The target is a DUF3606 domain-containing protein.

Target sequence: MKDPIVRRVPADLSRIEISEQWQITFWMLTLHTTQDRLVRAVREAGPETESVRSWLDANPPARPPRD

Starting antibody Fv, numbered sequentially along VH and along VL: VH: EVKLVESGGGLVKPGGSLKLSCAASGFTLDDKSMSWVRQTADKRLEWVASIFTDGYIKYSGSVKGRFTISRDIARNILYLQMSSLRSEDTAMYYCARQGDLPEGLDYWGQGTLVTVSA VL: DVVVTQTPLSLPVSLGDQASISCRSSQSLRYSSSGDFLEWYLQKPGQSPKLLIYKASNRFSGVPDRFSGSGSGTDFTLKISRVEAEDLGVYYCFQEYRGRRTFGGGTKLEIK

Modelled complex:
Amino acid sequence: MKDPIVRRVPADLSRIEISEQWQITFWMLTLHTTQDRLVRAVREAGPETESVRSWLDANPPARPPRD
Amino acid sequence: EVKLVESGGGLVKPGGSLKLSCAASGFTLDDKSMSWVRQTADKRLEWVASIFTDGYIKYSGSVKGRFTISRDIARNILYLQMSSLRSEDTAMYYCARQGDLPEGLDYWGQGTLVTVSA
Amino acid sequence: DVVVTQTPLSLPVSLGDQASISCRSSQSLRYSSSGDFLEWYLQKPGQSPKLLIYKASNRFSGVPDRFSGSGSGTDFTLKISRVEAEDLGVYYCFQEYRGRRTFGGGTKLEIK
């Protein structure tokens, strides 16, 4: 009997691991953000999911300077 | 060919102000995060400030409230406005480009010297 | 604040020798199993720094494979398998940890 295709879910949802593309994709979708912002938030706030979520909320995407 | 050229350094008295420029070519400044890094006479390196592609700005604690990083996308120039200068701000100031994530600072200019002296 | 300490401060070598430079953090830089945000830079005499290694062990494009980075947590090492004259200069480690950005004090690689 073939196993169903199983979507990968991180084992620990309290910490953000982004070493593989499937993890990056998971967290981008879960946190509704882009790859660049996800990586930035983790580097600035640490890997704890609530720290990253708080950082993303406190630092919404800024518009570029004029033009 | 990626190139960064700093200018605007010079001699300034404590409490004074100076604006550094970094002319970029070979890429557009809105595509890459940019940093200022300084090197003191003892060869120690210190990160000063960064501006990221999404406009997020971060300063080191030593310059926060005194320095302002900015950029002019149309002219492709990165700036560092320095005010309330102190003797400990004396250094060679480099601008540097952040490479593709997760890489580090992949291109650096030759630097511009700032001397703060009575 | 996180302090990174490089050893040795000066490393005299003969050409062709292996060289090893250590970078130690005052607190663990263990971010995740995916690696640590630690970089190595070389500043040759009269030049600005150049990137060698990112995320502790990844060589930047164009960097010869005689350069290798290793370590995690608090202890990181840069190795040069066969030192060439063009490798001389000051090596800096650089860490980014929870928004804190710190260079090591530097290691001067020089000829005996």

All structures and binding outcomes here are computed predictions, and none has been measured.

Problem: Are VL S34→H, R98→Q and G99→D together a predicted upgrade over the starting design?

Solution: No, a large downgrade. S34 in CDR-L1 only grazes the target. In CDR-L3, R98 and G99 make backbone hydrogen bonds with target R43, and R98 pairs with target E48. Glutamine cannot keep that salt bridge, and aspartate adds negative charge near target E44. Either could hurt, but the mutant cannot be placed reliably.

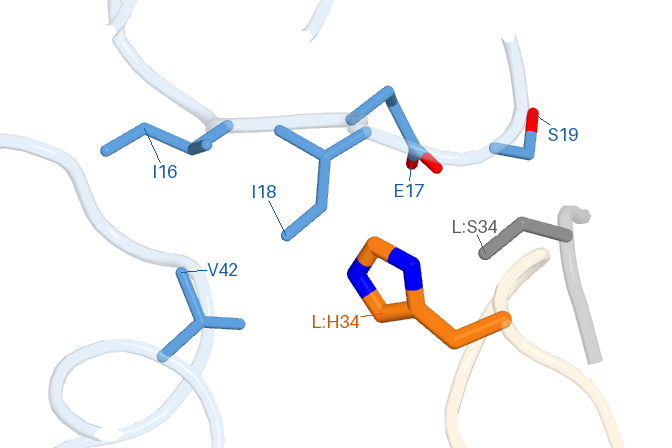
VL S34→H near target E17, I18 and S19, with the old side chain gray, the new one orange and target residues blue. Here and below, any dashes link polar atoms that lie close in one sampled model; the description keeps to bonds found in a majority of the models.

Problem: Is predicted binding worse or better with VH D54→I plus VL S32→Y, F37→W and R101→H?

Solution: Much worse. VH D54 in CDR-H2 and VL R101 in CDR-L3 form salt bridges with target R37 and E44, respectively. In CDR-L1, S32 hydrogen-bonds to target E17 and F37 rests against target R43. Lost charge pairs and added bulk are plausible causes, though the mutant's binding geometry is uncertain.

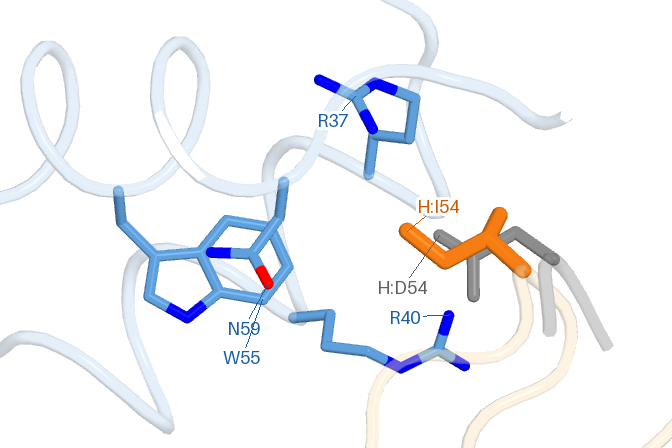
VH D54→I near target R37 and R40.

Problem: Keep, cut or indifferent on VH F52→Y with VL E96→Y and R98→K?

Solution: Cut; predicted binding worsens. VH F52 in CDR-H2 lies against target R40, and VL E96 in CDR-L3 pairs with target R40 and R43. Tyrosine preserves the ring at 52 but removes the charge at 96. Lysine keeps the charge at 98 with less reach. Without a dependable model of the complex, the cause stays open.

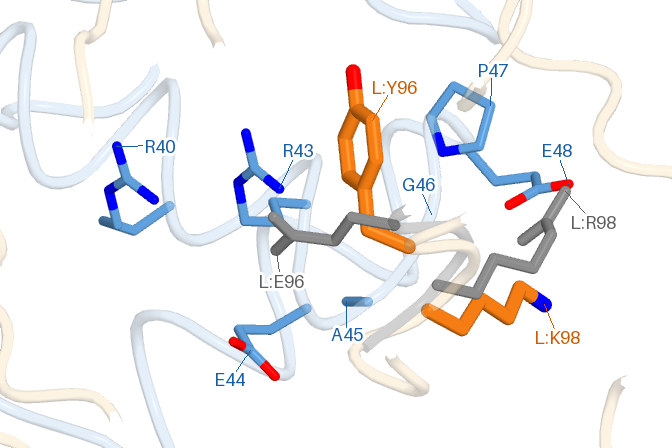
VL R98→K and E96→Y near target R40, R43, E44 and E48.

Problem: Is VH Y56→G a predicted upgrade over the best design so far?

Solution: No, a sideways move, and it is not retained. This CDR-H2 tyrosine rests on target E44, W55 and N59, whereas glycine only brushes R40 and A62. The ring apparently contributes little overall.

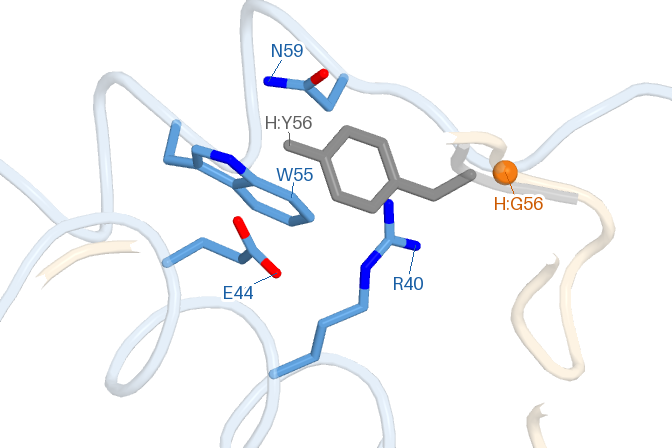
VH Y56→G near target E44, W55 and N59.

Problem: Is predicted binding worse or better with VL Y31→H?

Solution: Worse. Y31 in CDR-L1 sits against target V42 and P47. The smaller, more polar histidine probably suits this nonpolar patch less well, though its contacts cannot be established.

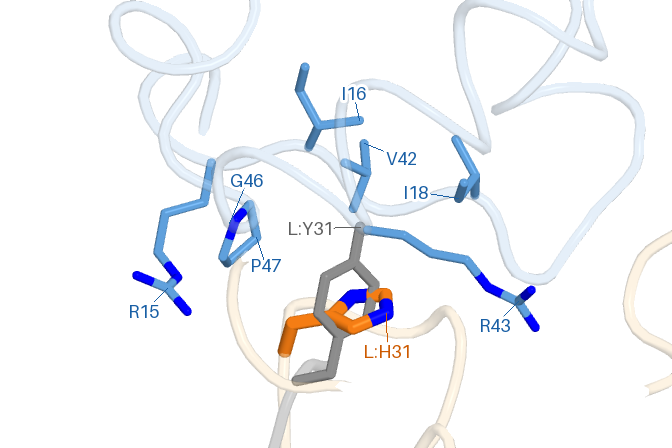
VL Y31→H near target V42 and P47.

Problem: Keep, cut or indifferent on VH Y56→D and P102→E with VL S33→G?

Solution: Cut; predicted binding weakens. P102 in CDR-H3 and S33 in CDR-L1 make only glancing contact. Since glycine is tolerated at VH 56, losing the ring is an unlikely explanation. An acid near target E44 or looser loops could be responsible, but no reliable binding geometry emerges.

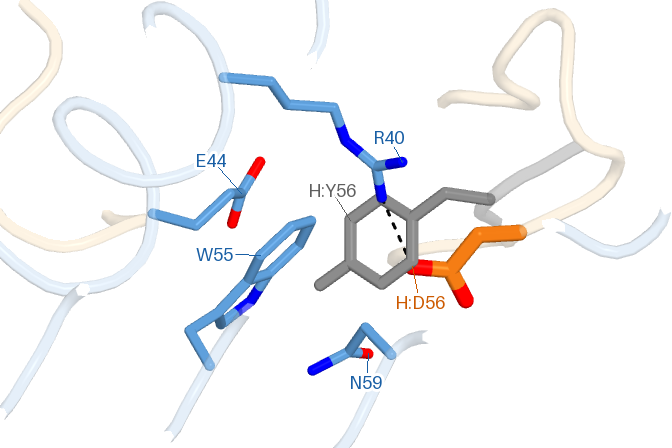
VH Y56→D near target R40, E44 and W55.

Problem: Is VH G55→P a predicted upgrade over the best design so far?

Solution: No, binding is about level, so glycine stays. Proline brings CDR-H2 into closer contact with target A62, but VH D54 loses its backbone hydrogen bond to that residue, and VL S32 loses its bond to target E17. Gain and losses may cancel.

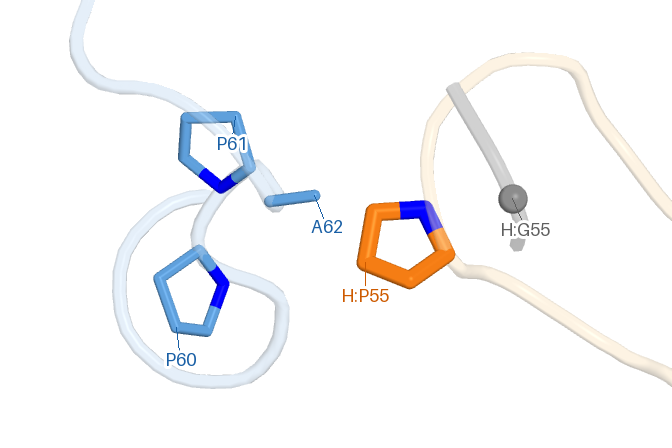
VH G55→P near target P60, P61 and A62.

Problem: Is predicted binding worse or better with VL R98→G?

Solution: Much worse, and the complex can no longer be modelled with confidence. This lone mutation removes the side chain that lies along target G46 and pairs with E48. Glycine's flexibility may also unsettle the backbone bonding of CDR-L3. R98 becomes a leading suspect in the earlier mutants that replace it.

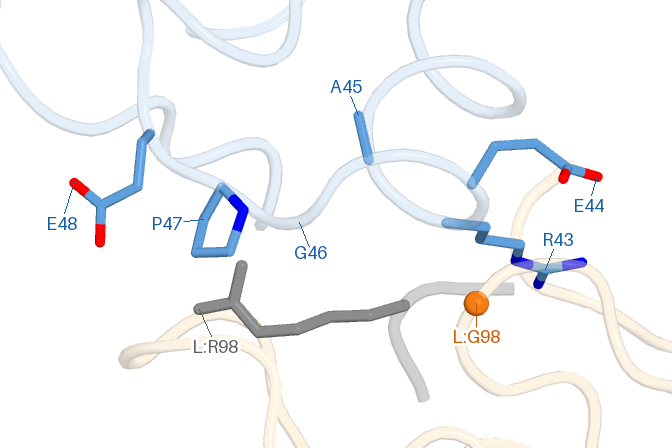
VL R98→G near target R43, G46 and E48.

Problem: Keep, cut or indifferent on VH F52→Y and L101→Y with VL S32→E?

Solution: Keep; predicted binding improves, making this the best design so far. VH Y52 still rests on target R40. In CDR-H3, L101 contacts target V39, while Y101 also reaches I18 and I24 and hydrogen-bonds to the I18 backbone. A ring with a polar tip suits such a nonpolar patch edged by exposed backbone. VL E32 trades serine's bond to target E17 for a salt bridge with R15, and VL S34 now bonds to the target I18 backbone. The individual contributions cannot be separated.

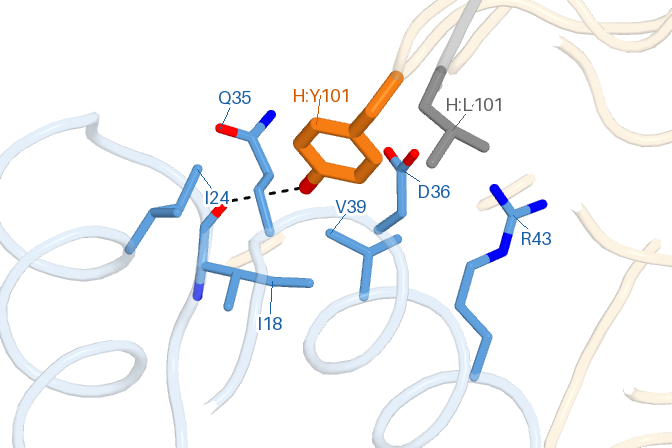
VH L101→Y near target I18, I24 and V39.

Problem: Are VH Y52→L and VL F37→L, R98→P and G99→T a predicted upgrade over the best design so far?

Solution: No, a large downgrade. The leucines remove rings that lie against target R40 and R43. Proline removes the salt bridge to target E48, and both it and threonine may distort the CDR-L3 backbone that bonds to target R43. These are inferences, since the mutant's placement is uncertain.

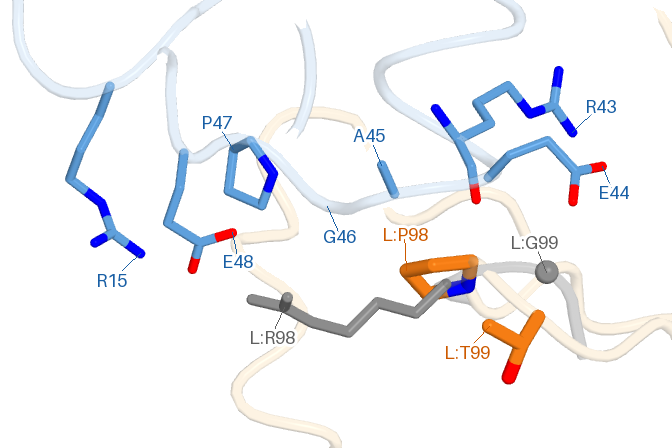
VL R98→P and G99→T near target R43 and E48, with the mutant overlaid on the earlier design's pose.

Problem: Is predicted binding worse or better with VH Y56→G and E103→T plus VL E96→Y and Y97→F?

Solution: Better, and all four carry forward. VL E96 pairs with target R43 but sits close to the like-charged E44. Tyrosine lies against both and hydrogen-bonds to E44, plausibly easing repulsion. VH T103 in CDR-H3 and VL F97 in CDR-L3 only skim target R43, while VH G56 again gives up the ring's contacts. Y96 is the likeliest contributor, though it is not tested alone here. Its success alongside these mutations, and that of VH Y52 before, casts suspicion on the earlier VL R98→K.

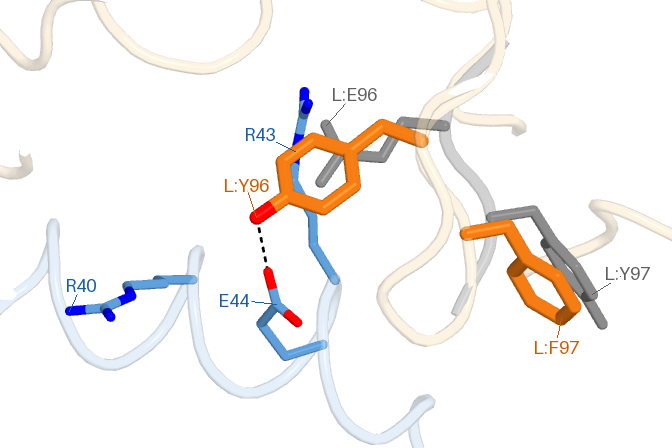
VL E96→Y and Y97→F near target R40, R43 and E44.

Problem: Keep, cut or indifferent on VL Y96→Q?

Solution: Cut; predicted binding worsens. Glutamine still contacts target R43 but loses the packing and hydrogen bond with E44, and new contacts elsewhere do not compensate. Neutrality alone seems insufficient here, with tyrosine's breadth and reach also mattering.

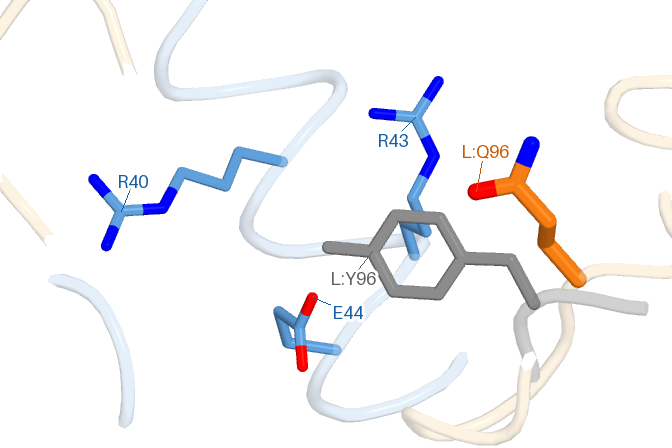
VL Y96→Q near target R43 and E44.

Problem: Is VL D36→S a predicted upgrade over the best design so far?

Solution: Yes, and it carries forward. Neither side chain at this CDR-L1 position makes steady contact with the target. Yet VL Y31 now reaches target I18, and VL E32 hydrogen-bonds to the backbone of target I18 and S19. The effect is probably indirect, through the loop's shape or reduced negative charge.

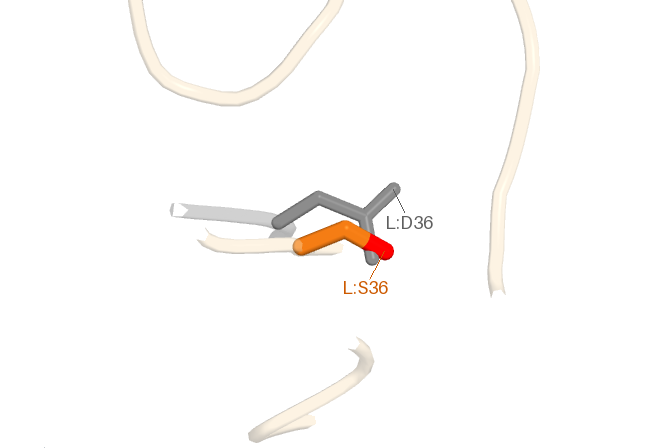
VL D36→S, with no target residue near enough to be drawn.

Problem: Is predicted binding worse or better with VH D54→V, Y101→Q and T103→L plus VL Y96→R?

Solution: Much worse. Valine cannot keep D54's salt bridges with target R37 and R40, and glutamine gives up Y101's broad nonpolar contact. VL R96 would put positive charge beside target R43, which VH T103 only grazes. With no trustworthy model of this mutant, the blame cannot be assigned.

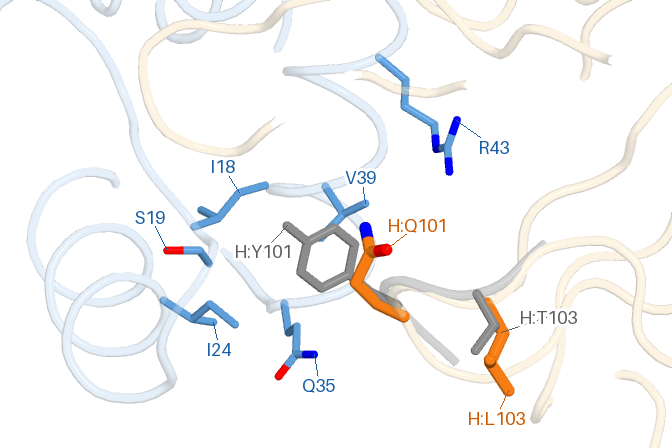
VH Y101→Q and T103→L near target I18, V39 and R43, with the mutant overlaid on the earlier design's pose.

Problem: Keep, cut or indifferent on VL Y31→H in the best design so far?

Solution: Cut; predicted binding worsens greatly. Tyrosine now rests on target I18 and V42, whereas histidine only brushes R15 and P47. The antibody shifts, and VL E32 loses its bonds to the target I18 and S19 backbone. Y31 appears to seat the whole CDR-L1 loop.

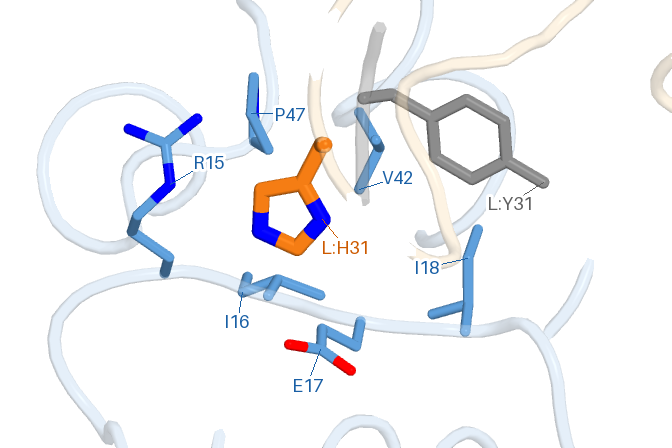
VL Y31→H near target R15, I18, V42 and P47.

The best design overall is the mutant that adds VL D36→S. It also carries VH F52→Y, Y56→G, L101→Y and E103→T, and VL S32→E, E96→Y and Y97→F. It is predicted to bind far better than the start, with a confidently modelled interface.

Final sequence: VH: EVKLVESGGGLVKPGGSLKLSCAASGFTLDDKSMSWVRQTADKRLEWVASIYTDGGIKYSGSVKGRFTISRDIARNILYLQMSSLRSEDTAMYYCARQGDYPTGLDYWGQGTLVTVSA VL: DVVVTQTPLSLPVSLGDQASISCRSSQSLRYESSGSFLEWYLQKPGQSPKLLIYKASNRFSGVPDRFSGSGSGTDFTLKISRVEAEDLGVYYCFQYFRGRRTFGGGTKLEIK

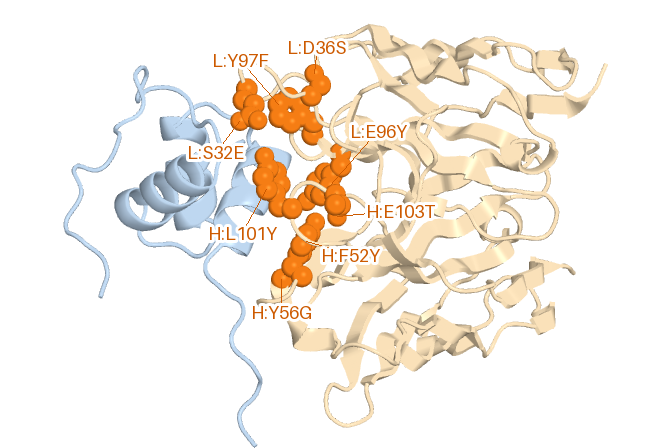
The whole final complex, with the target pale blue, the antibody pale orange and side chains that differ from the start as orange spheres.

The predictions favor a binder that grips the target helix bearing R37, R40, R43 and E44, along with nearby loops. Single mutations give the clearest support to tyrosine at VL 31 against target I18 and V42, tyrosine at VL 96 across R43 and E44, and arginine at VL 98 reaching E48. Serine is preferred to aspartate at VL 36, away from direct contact.

With less certainty, they favor VH Y101 on target I18, I24 and V39, rings at VH 52 and VL 37 against the target's arginines, and VL E32 beside the I18–S19 backbone. They also favor keeping VH D54 opposite target R37 and R40, VL R101 opposite E44, and VL G99 for close backbone bonding. VH 56 needs no ring. They disfavor smaller polar replacements for the key tyrosines, breaking those remaining salt bridges, and, tentatively, placing acids beside target E44.